# Editing a minibinder against adenylyl-sulfate kinase

The target is a bacterial adenylyl-sulfate kinase, an enzyme of sulfate assimilation. Its binding site spans a strand, the flanking helices and nearby loops, and mixes hydrophobic side chains with polar groups. The binder is a three-helix protein of 69 residues. All structures and effects described here are a model's predictions, plausible but untested by experiment.

Target sequence: MSGKVLWLTGLPCSGKTTISIKLTEIFLEKKINIIYLDNDVMRSEGSLNSDLGFSTKDREENIRRIIGLTKLLIEQDINVVVAVISPYKEMRQRARNILGEGFIEVYIHAPLEVCEKRDVKDMYKKARNGEISNFTGISDPYEEPENPELIIETSNQTVEESVQDILVYINKHF

Starting binder: DNKERLKYLEKEVEKLVEKLMKKNGDHAEFYISMFKNLKKKTDDEETLIEAMAALISQMKFILKIEEKK

Backbone model:
């Protein structure tokens, strides 16, 4: 049986990373084989995507490399949590097509104004000031998933509640 | 060239496995097995280098989690 993929998509600062880290901790405590992938992990110096910038072409290549690595891992019966913006429907559709029946699209949703108030890394501030181009939610679009397996509304619940919703879904369907 | 890069990455994996073994032997055995399977199933040296670099990054992440305990 191949591994499963939790593909968390959403705006910058929607809660993807926090939820993904908590999920990963829970799975490791339960001795479940899991790998956590996000942009910070993949873009660190010496990592797979450290050579990439933030252009549309670089974002597409980043997603392609993450899909390839994820496919390699799930073929080894390893579960993967991916936390990336993946703003375009075609990016997520490509992931779904390649990764197969174990692909679970989880839409981590919060309204733009909520994400902007969080602005943990001052990225929205820099995008508004013109210091960053092609920033998802400001100067670049985010295309909402049409048929995700799960939608997590982070603006009105805690991280713990969001994680629990995902765990309930996983236990019910796998 | 790629053989030199692979030797370097293998040494890094070994160092991280040693650290992880002290913290959680089951996690260490998991990464040892995954490394062996990647080497067997990956024909292309460039692909193996990329997978190993990602593996190293993940092991560093897991060690940070284990140090919180």
């Amino acid at each position: 049986m191949s591994g499963k993929v939790l593909w968390l998509t959403g705006l910058p600062c929607s809660g993807k990373t926090t939820i993904s880290i908590k999920l990963t901790e829970i799975f490791l405590e339960k001795k479940i084989n899991i790998i956590y992938l996000d942009n910070d992990v993949m873009r660190s110096e010496g990592s797979l995507n450290s050579d990439l910038g933030f252009s549309t072409k670089d974002r597409e290549e980043n997603i392609r490399r993450i899909i390839g690595l994820t496919k390699l891992l799930i073929e080894q019966d390893i579960n993967v949590v991916v936390a990336v913006i993946s703003p375009y429907k075609e990016m997520r559709q490509r992931a779904r097509n390649i990764l197969g029946e174990g692909f679970i699209e989880v839409y981590i949703h919060a309204p733009l104004e909520v994400c902007e108030k969080r602005d943990v890394k001052d990225m929205y501030k820099k995008a508004r000031n013109g210091e960053i181009s092609n920033f998802t939610g400001i100067s670049d679009p985010y295309e909402e998933p049409e048929n995700p397996e799960l939608i997590i509304e982070t603006s009105n619940q805690t991280v713990e509640e969001s994680v629990q919703d995902i765990l309930v879904y996983i236990n019910k369907h796998f | 060239d790629n053989k030199e890069r692979l030797k370097y990455l293998e040494k890094e994996v070994e160092k991280l496995v040693e650290k992880l073994m002290k913290k959680n032997g089951d996690h260490a055995e998991f990464y040892i097995s995954m490394f062996k399977n990647l080497k067997k199933k990956t024909d292309d040296e460039e692909t193996l280098i990329e997978a190993m670099a990602a593996l190293i990054s993940q092991m560093k992440f897991i060690l940070k989690i284990e140090e919180k305990k």

Each mutant is made from, and compared with, the best design so far, called the parent. Edited residues always belong to the binder, and the residues they contact belong to the target.

## Mutant 1

The edits are aspartate 26 to lysine and lysine 68 to arginine. Asp26, in helix 2, forms a salt bridge with target Lys31, while Lys68, in helix 3, has no lasting contact.

The prediction flags this pair as possibly making no difference to affinity, and the parent stays. Neither new residue holds on to the target. Losing the salt bridge at no apparent cost suggests that it contributes little.

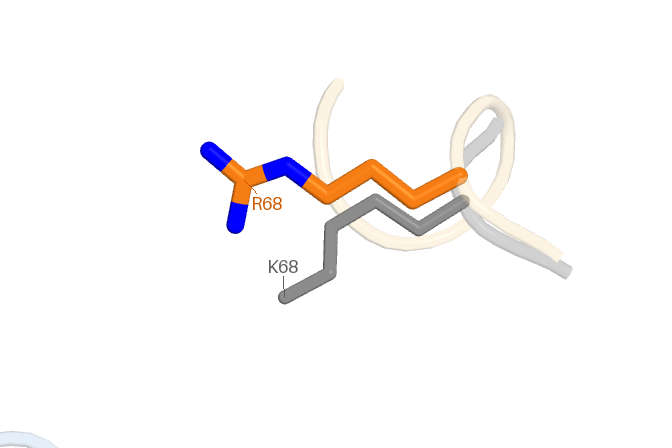
Lysine 68 to arginine, overlaid on the new pose, with the old side chain gray and the new one orange; target residues, blue in these close-ups, are too distant to appear here. Here and below, any dashes link polar atoms that lie close in one sampled model; only those that persist from model to model count as bonds in the text.

## Mutant 2

The edit is phenylalanine 30 to glutamine, in helix 2. The old ring rests against target Asn33.

Against the target, the mutant is predicted to perform better than the parent, and replaces it. Gln30 lies against Leu28 and Lys31 and hydrogen-bonds to the backbone of Ile32. An amide probably suits this loop's exposed polar groups better than a ring does, enough to outweigh contacts lost by binder Ala54 and Ser57.

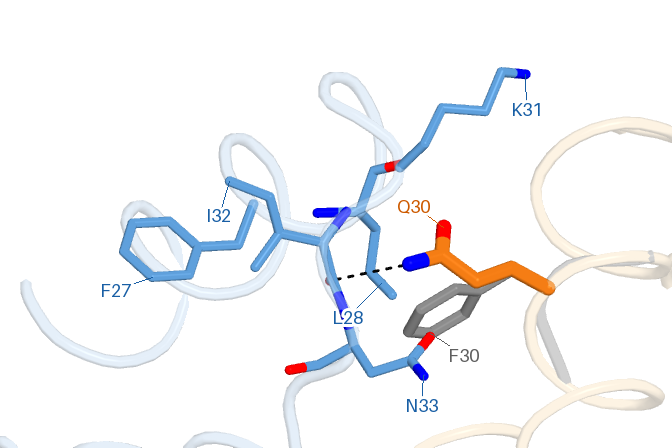
Phenylalanine 30 to glutamine, overlaid on the new pose, near target Leu28, Lys31, Ile32 and Asn33.

## Mutant 3

The edits are leucine 9 to aspartate and isoleucine 65 to valine. Leu9, in helix 1, makes no steady contact with the target, and Ile65, in helix 3, touches Glu25.

The change is predicted to hurt binding severely, and the parent stays. The model cannot place the mutant reliably. A charge at position 9 may disturb the binder's own packing, or valine may offer too little surface; the two effects cannot be separated.

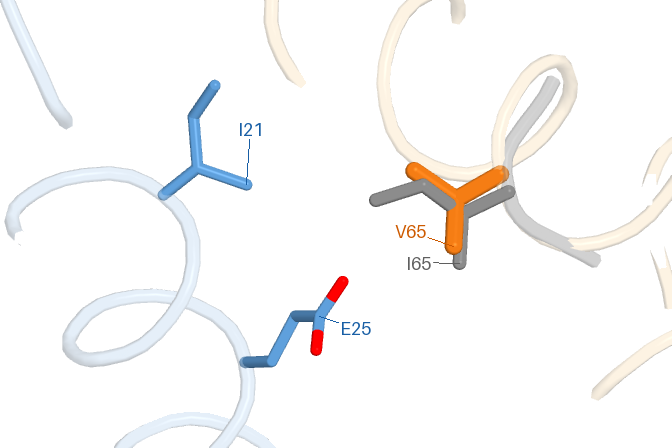
Isoleucine 65 to valine, laid onto the parent's pose, with target Ile21 and Glu25.

## Mutant 4

The edits are threonine 42 to tyrosine and alanine 51 to valine. Thr42, in the loop before helix 3, touches target Leu72. Ala51, within that helix, only grazes Leu69 and Leu73.

Computed against the parent, the outcome is positive for binding, and both edits are kept. Tyr42 lies against Leu72 and Gln76, hydrogen-bonding to the backbone of the first and to the second. Val51 meets Leu72 and Leu73. Together they probably cover this leucine-rich helix more fully, though their separate shares are unknown.

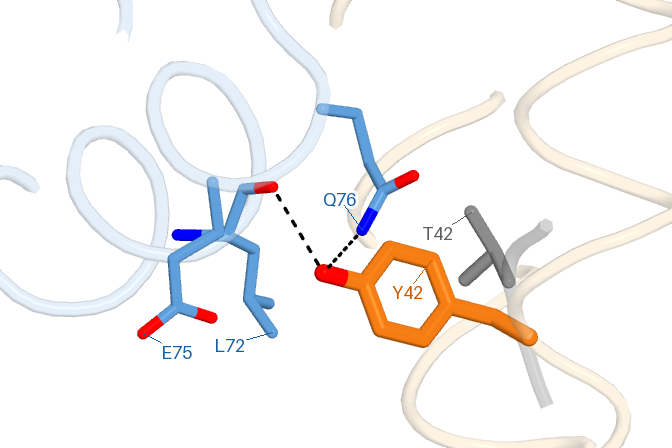
Threonine 42 to tyrosine, with target Leu72, Glu75 and Gln76.

## Mutant 5

The edit is arginine 5 to leucine, in helix 1. Arg5 hydrogen-bonds to the backbone of target Gly46.

The model flags a possible loss of affinity, so the parent stays. Leu5 makes no lasting contact, and binder Val51 loses Leu73. The shorter, nonpolar side chain cannot supply the hydrogen bond, which may account for the decline.

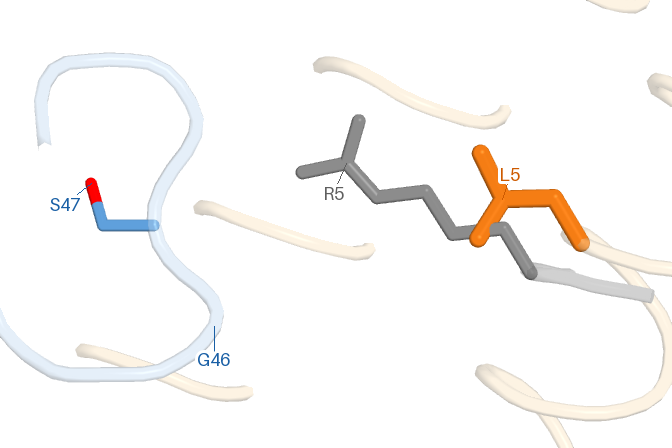
Arginine 5 to leucine, with target Gly46 and Ser47.

## Mutant 6

The edits are tyrosine 8 to phenylalanine and methionine 34 to phenylalanine. Tyr8, in helix 1, brushes target Glu45, and Met34, in helix 2, rests on Asn33 and Ile78.

The mutant is predicted to perform far worse than the parent and is dropped. Phe8 has no steady partner, while Phe34 reaches Leu69, Leu72, Leu73 and Gln76. The binder shifts, and its Arg5, Asp26 and Gln30 lose contacts. The rigid ring may fit only by displacing the binder, although the edit at position 8 could contribute.

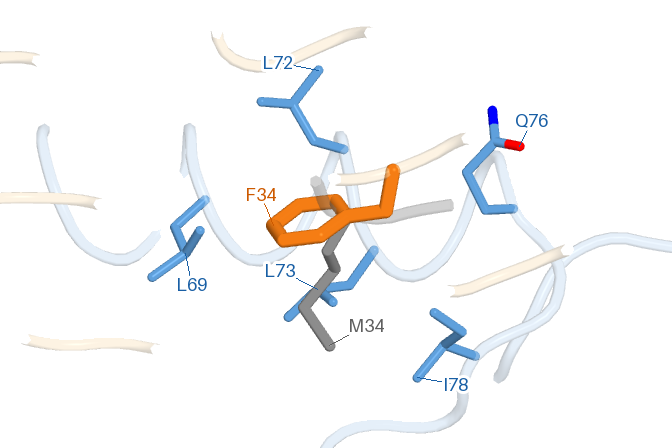
Methionine 34 to phenylalanine, overlaid on the new pose, with target Leu69, Leu72, Leu73, Gln76 and Ile78.

## Mutant 7

The edits are glutamine 30 to tryptophan and alanine 54 to leucine. Gln30 touches target Lys31 and hydrogen-bonds to Asn33 and the Ile32 backbone. Ala54, in helix 3, sits against Leu69.

The change is expected to hurt binding, and the parent stays. Trp30 keeps a bond to Asn33 and spreads over Ile34, Ile35 and Ile78, but gives up the backbone bond. Leu54 reaches Ile35, Leu69 and Leu73. Binder Tyr31 and Leu38 lose contacts, suggesting that the added bulk unsettles its neighbors.

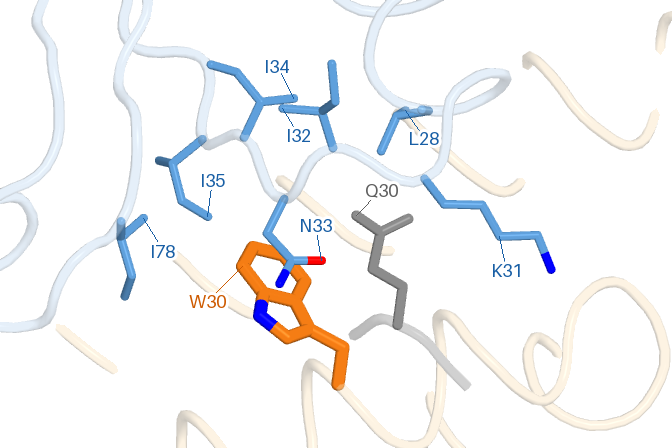
Glutamine 30 to tryptophan, with target Lys31, Ile32, Asn33, Ile34, Ile35 and Ile78.

## Mutant 8

The edits are methionine 34 to isoleucine and isoleucine 65 to tryptophan. Met34 contacts target Asn33 and Ile78, while Ile65 contacts Ile21 and Glu25.

The computed outcome is strongly positive for binding, and this mutant becomes the parent. Ile34 touches only Asn33, and Trp65 lies across Glu25, Leu28 and Glu29. Binder His27, Gln30 and Tyr31 gain hydrogen bonds to the target backbone at Leu28, Lys31 and Ile34, respectively. The broad indole may cover the target helix while the compact isoleucine lets helix 2 settle, but neither edit is tested alone.

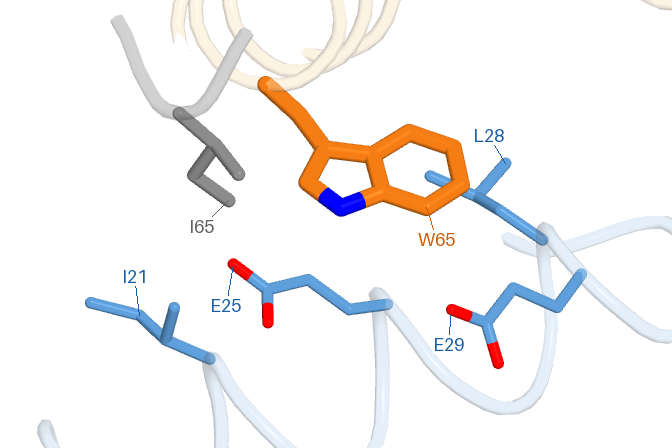
Isoleucine 65 to tryptophan, with target Ile21, Glu25, Leu28 and Glu29.

## Mutant 9

The edits are histidine 27 to leucine and methionine 59 to leucine. His27, in helix 2, touches target Leu28 and Lys31 and hydrogen-bonds to the Leu28 backbone. Met59, in helix 3, has no lasting target contact.

The prediction flags a possible gain in affinity, and both edits carry forward. Leu27 retains only the packing against Leu28, and Leu59 stays clear of the target. These contacts do not explain the gain; better hydrophobic matching or a steadier binder fold might.

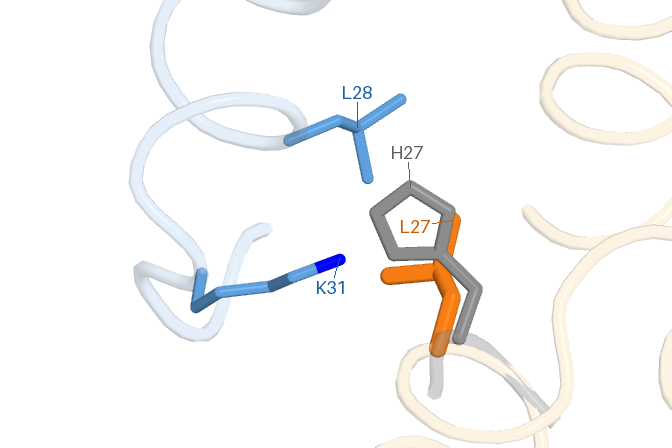
Histidine 27 to leucine, with target Leu28 and Lys31.

## Mutant 10

The edit is glutamine 58 to valine, in helix 3. Gln58 lies against target Ile35 and hydrogen-bonds to the backbone of Tyr36.

The mutant is predicted to perform far worse than the parent, which stays. Val58 touches only Ile35, and binder Leu27, Gln30 and Val51 all lose contacts. Short and branched, valine probably can neither bond to the strand nor make up for that by packing along it.

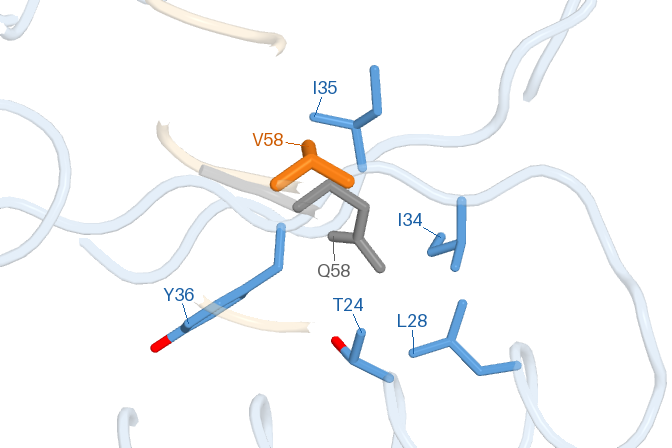
Glutamine 58 to valine, with target Ile34, Ile35 and Tyr36.

## Mutant 11

The edits are leucine 27 to isoleucine and glutamine 58 to methionine. Leu27 rests on target Leu28, and Gln58 engages Ile35 and the Tyr36 backbone.

The change is predicted to be roughly neutral for binding, so the parent stays. Ile27 touches Lys31 instead. Met58 lacks the hydrogen bond but reaches Thr24, Leu28, Ile34, Ile35 and Tyr36. A long, flexible side chain may therefore replace the bond with broader packing.

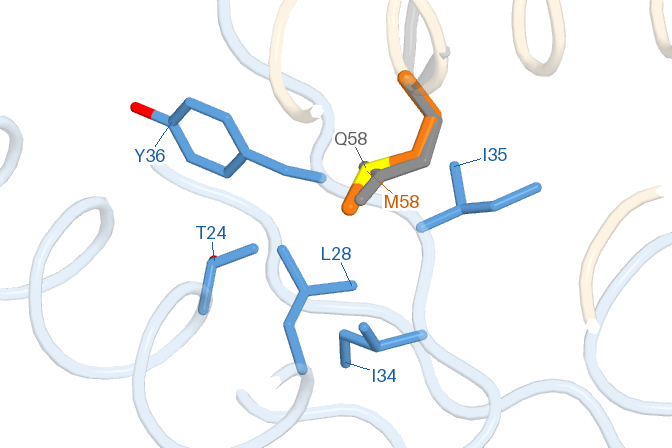
Glutamine 58 to methionine, with target Thr24, Leu28, Ile34, Ile35 and Tyr36.

## Mutant 12

The edits are lysine 41 to tryptophan and phenylalanine 61 to tyrosine. Lys41, in helix 2, touches target Gln76. Phe61, in helix 3, nestles among Ile21, Thr24, Glu25, Leu28 and Tyr36.

The computed outcome is strongly negative for binding, and the parent stays. No dependable pose emerges. A hydroxyl may be hard to accommodate around position 61, or tryptophan may crowd Gln76, but there are no new contacts to judge by.

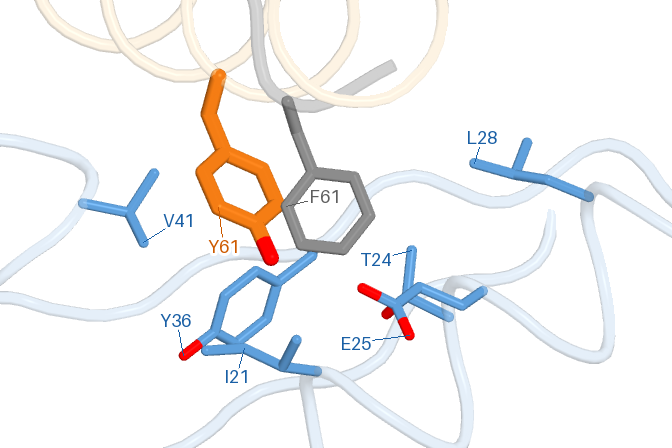
Phenylalanine 61 to tyrosine, with target Ile21, Thr24, Glu25, Leu28 and Tyr36.

## Mutant 13

The edit is serine 57 to aspartate, in helix 3. Ser57 makes only glancing contact with target Tyr36 and Val41.

The model flags a possible large loss of affinity, and the edit is dropped. Asp57 presses against Val41 and Ser47 and hydrogen-bonds to the latter, while binder Gln30 loses Lys31 and Val51 loses Leu72. Partly burying a charge beside hydrophobic residues probably costs more than the new bond returns.

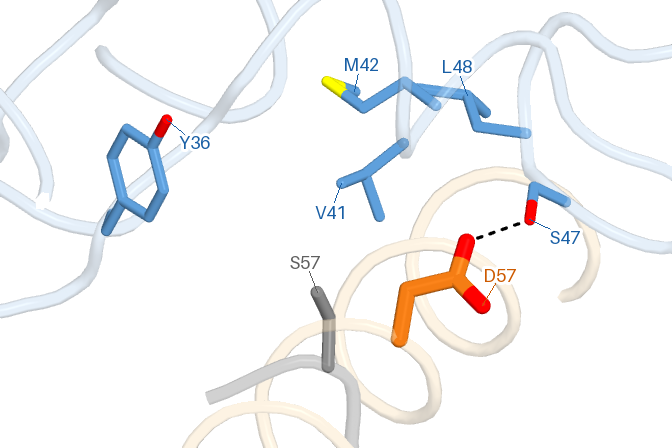
Serine 57 to aspartate, with target Tyr36, Val41, Met42, Ser47 and Leu48.

## Mutant 14

The edits are alanine 54 to phenylalanine and lysine 68 to glutamate. Ala54 sits against target Leu69, and Lys68 just brushes Glu25.

The mutant is predicted to perform far worse than the parent and is set aside. The model finds no convincing placement for it. Together with the earlier leucine mutant, this hints at limited room around position 54, although Glu68 might also repel target Glu25.

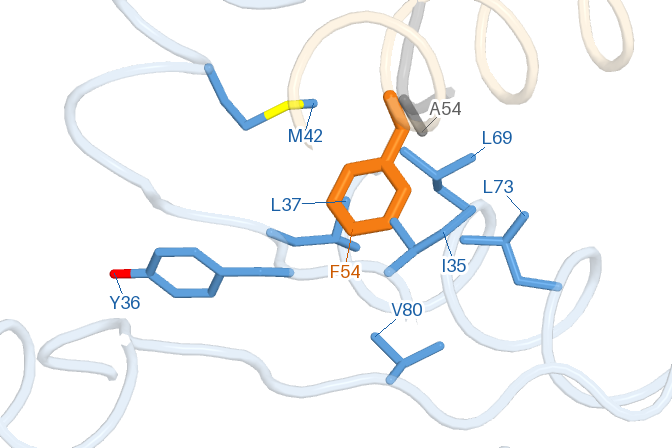
Alanine 54 to phenylalanine, laid onto the parent's pose, with target Ile35, Leu37, Leu69 and Leu73.

## Mutant 15

The edits are aspartate 26 to glutamate and isoleucine 34 to leucine. Asp26 now only skims target Lys31, and binder Ile34 rests on Asn33.

The change is expected to hurt binding, and the parent stays. Glu26 leans on Lys31, and Leu34 adds Ile78, but binder Gln30 loses its bond to the Lys31 backbone, and Val51 and Ala53 lose packing. Even conservative edits here may nudge the helices out of alignment.

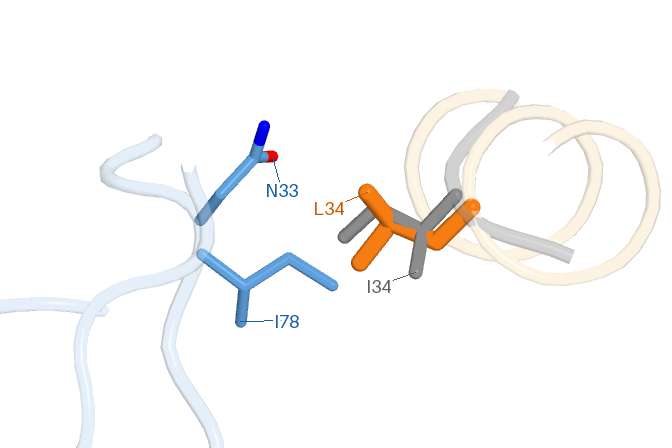
Isoleucine 34 to leucine, with target Asn33 and Ile78.

## Mutant 16

The edits are tyrosine 42 to threonine and glutamine 58 to leucine. Tyr42 covers target Leu72 and Gln76 and bonds to the Leu72 backbone. Gln58 touches Ile35 and bonds to the Tyr36 backbone.

The computed outcome is strongly negative for binding, and the parent stays. Thr42 has no steady contact, while Leu58, like valine before it, touches only Ile35. Binder Thr47 and Val51 also lose Leu72. Giving up two backbone bonds without equivalent packing is the likely cause.

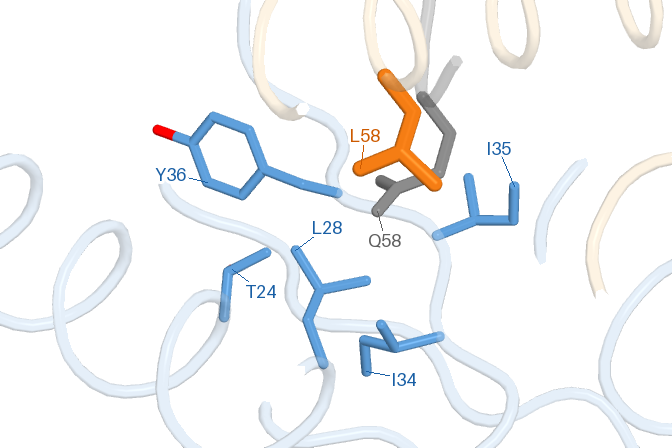
Glutamine 58 to leucine, with target Ile34, Ile35 and Tyr36.

## Mutant 17

The edits are leucine 27 to isoleucine and phenylalanine 61 to arginine. Leu27 touches target Leu28, and Phe61 contacts Ile21, Thr24, Glu25, Leu28 and Tyr36.

The prediction flags a possible large loss of affinity, and the parent stays. Ile27 meets Glu25, Leu28 and Glu29. Arg61 forms a salt bridge with Asp38 but keeps only Tyr36 of the ring's partners, and binder Trp65 loses Leu28. Since Ile27 is tolerated in mutant 11, the missing ring is the likelier cause.

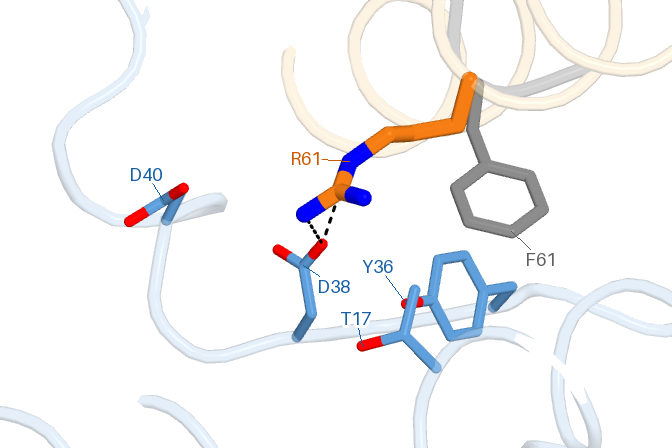
Phenylalanine 61 to arginine, overlaid on the new pose, with target Thr17, Tyr36, Asp38 and Asp40.

## The final design

The best design is mutant 9, which carries the new residues Leu27, Gln30, Ile34, Tyr42, Val51, Leu59 and Trp65. It is predicted to bind far better than the starting binder, and its interface is modelled with confidence.

Final binder: DNKERLKYLEKEVEKLVEKLMKKNGDLAEQYISIFKNLKKKYDDEETLIEVMAALISQLKFILKWEEKK

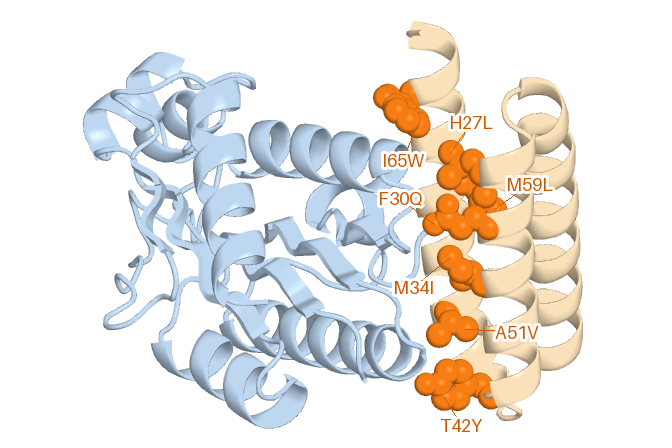
The final complex, with the target pale blue, the binder pale orange and the side chains that differ from the start as orange spheres.

## What the target wants

The predictions favor hydrophobic cover on two target helices. Binder Leu27, Phe61, Ile62 and Trp65 gather around target Leu28, with the aromatic rings at 61 and 65 extending along its helix. Binder Leu38, Tyr42, Val51 and Ala54 cover the helix running from Leu69 to Gln76.

Between these patches, the predictions favor side chains that bond to the target's backbone: glutamine at binder position 30, tyrosine at 31 and glutamine at 58. Methionine appears tolerable at 58, whereas branched side chains fare poorly. Isoleucine is the preferred residue at 34, and Arg5 is worth retaining.

The predictions argue against aspartate at 57 and, less firmly because those edits come in pairs, against bulk at 34 or 54 and polar replacements for Phe61. A new contact appears useful only when the rest of the interface can stay seated around it.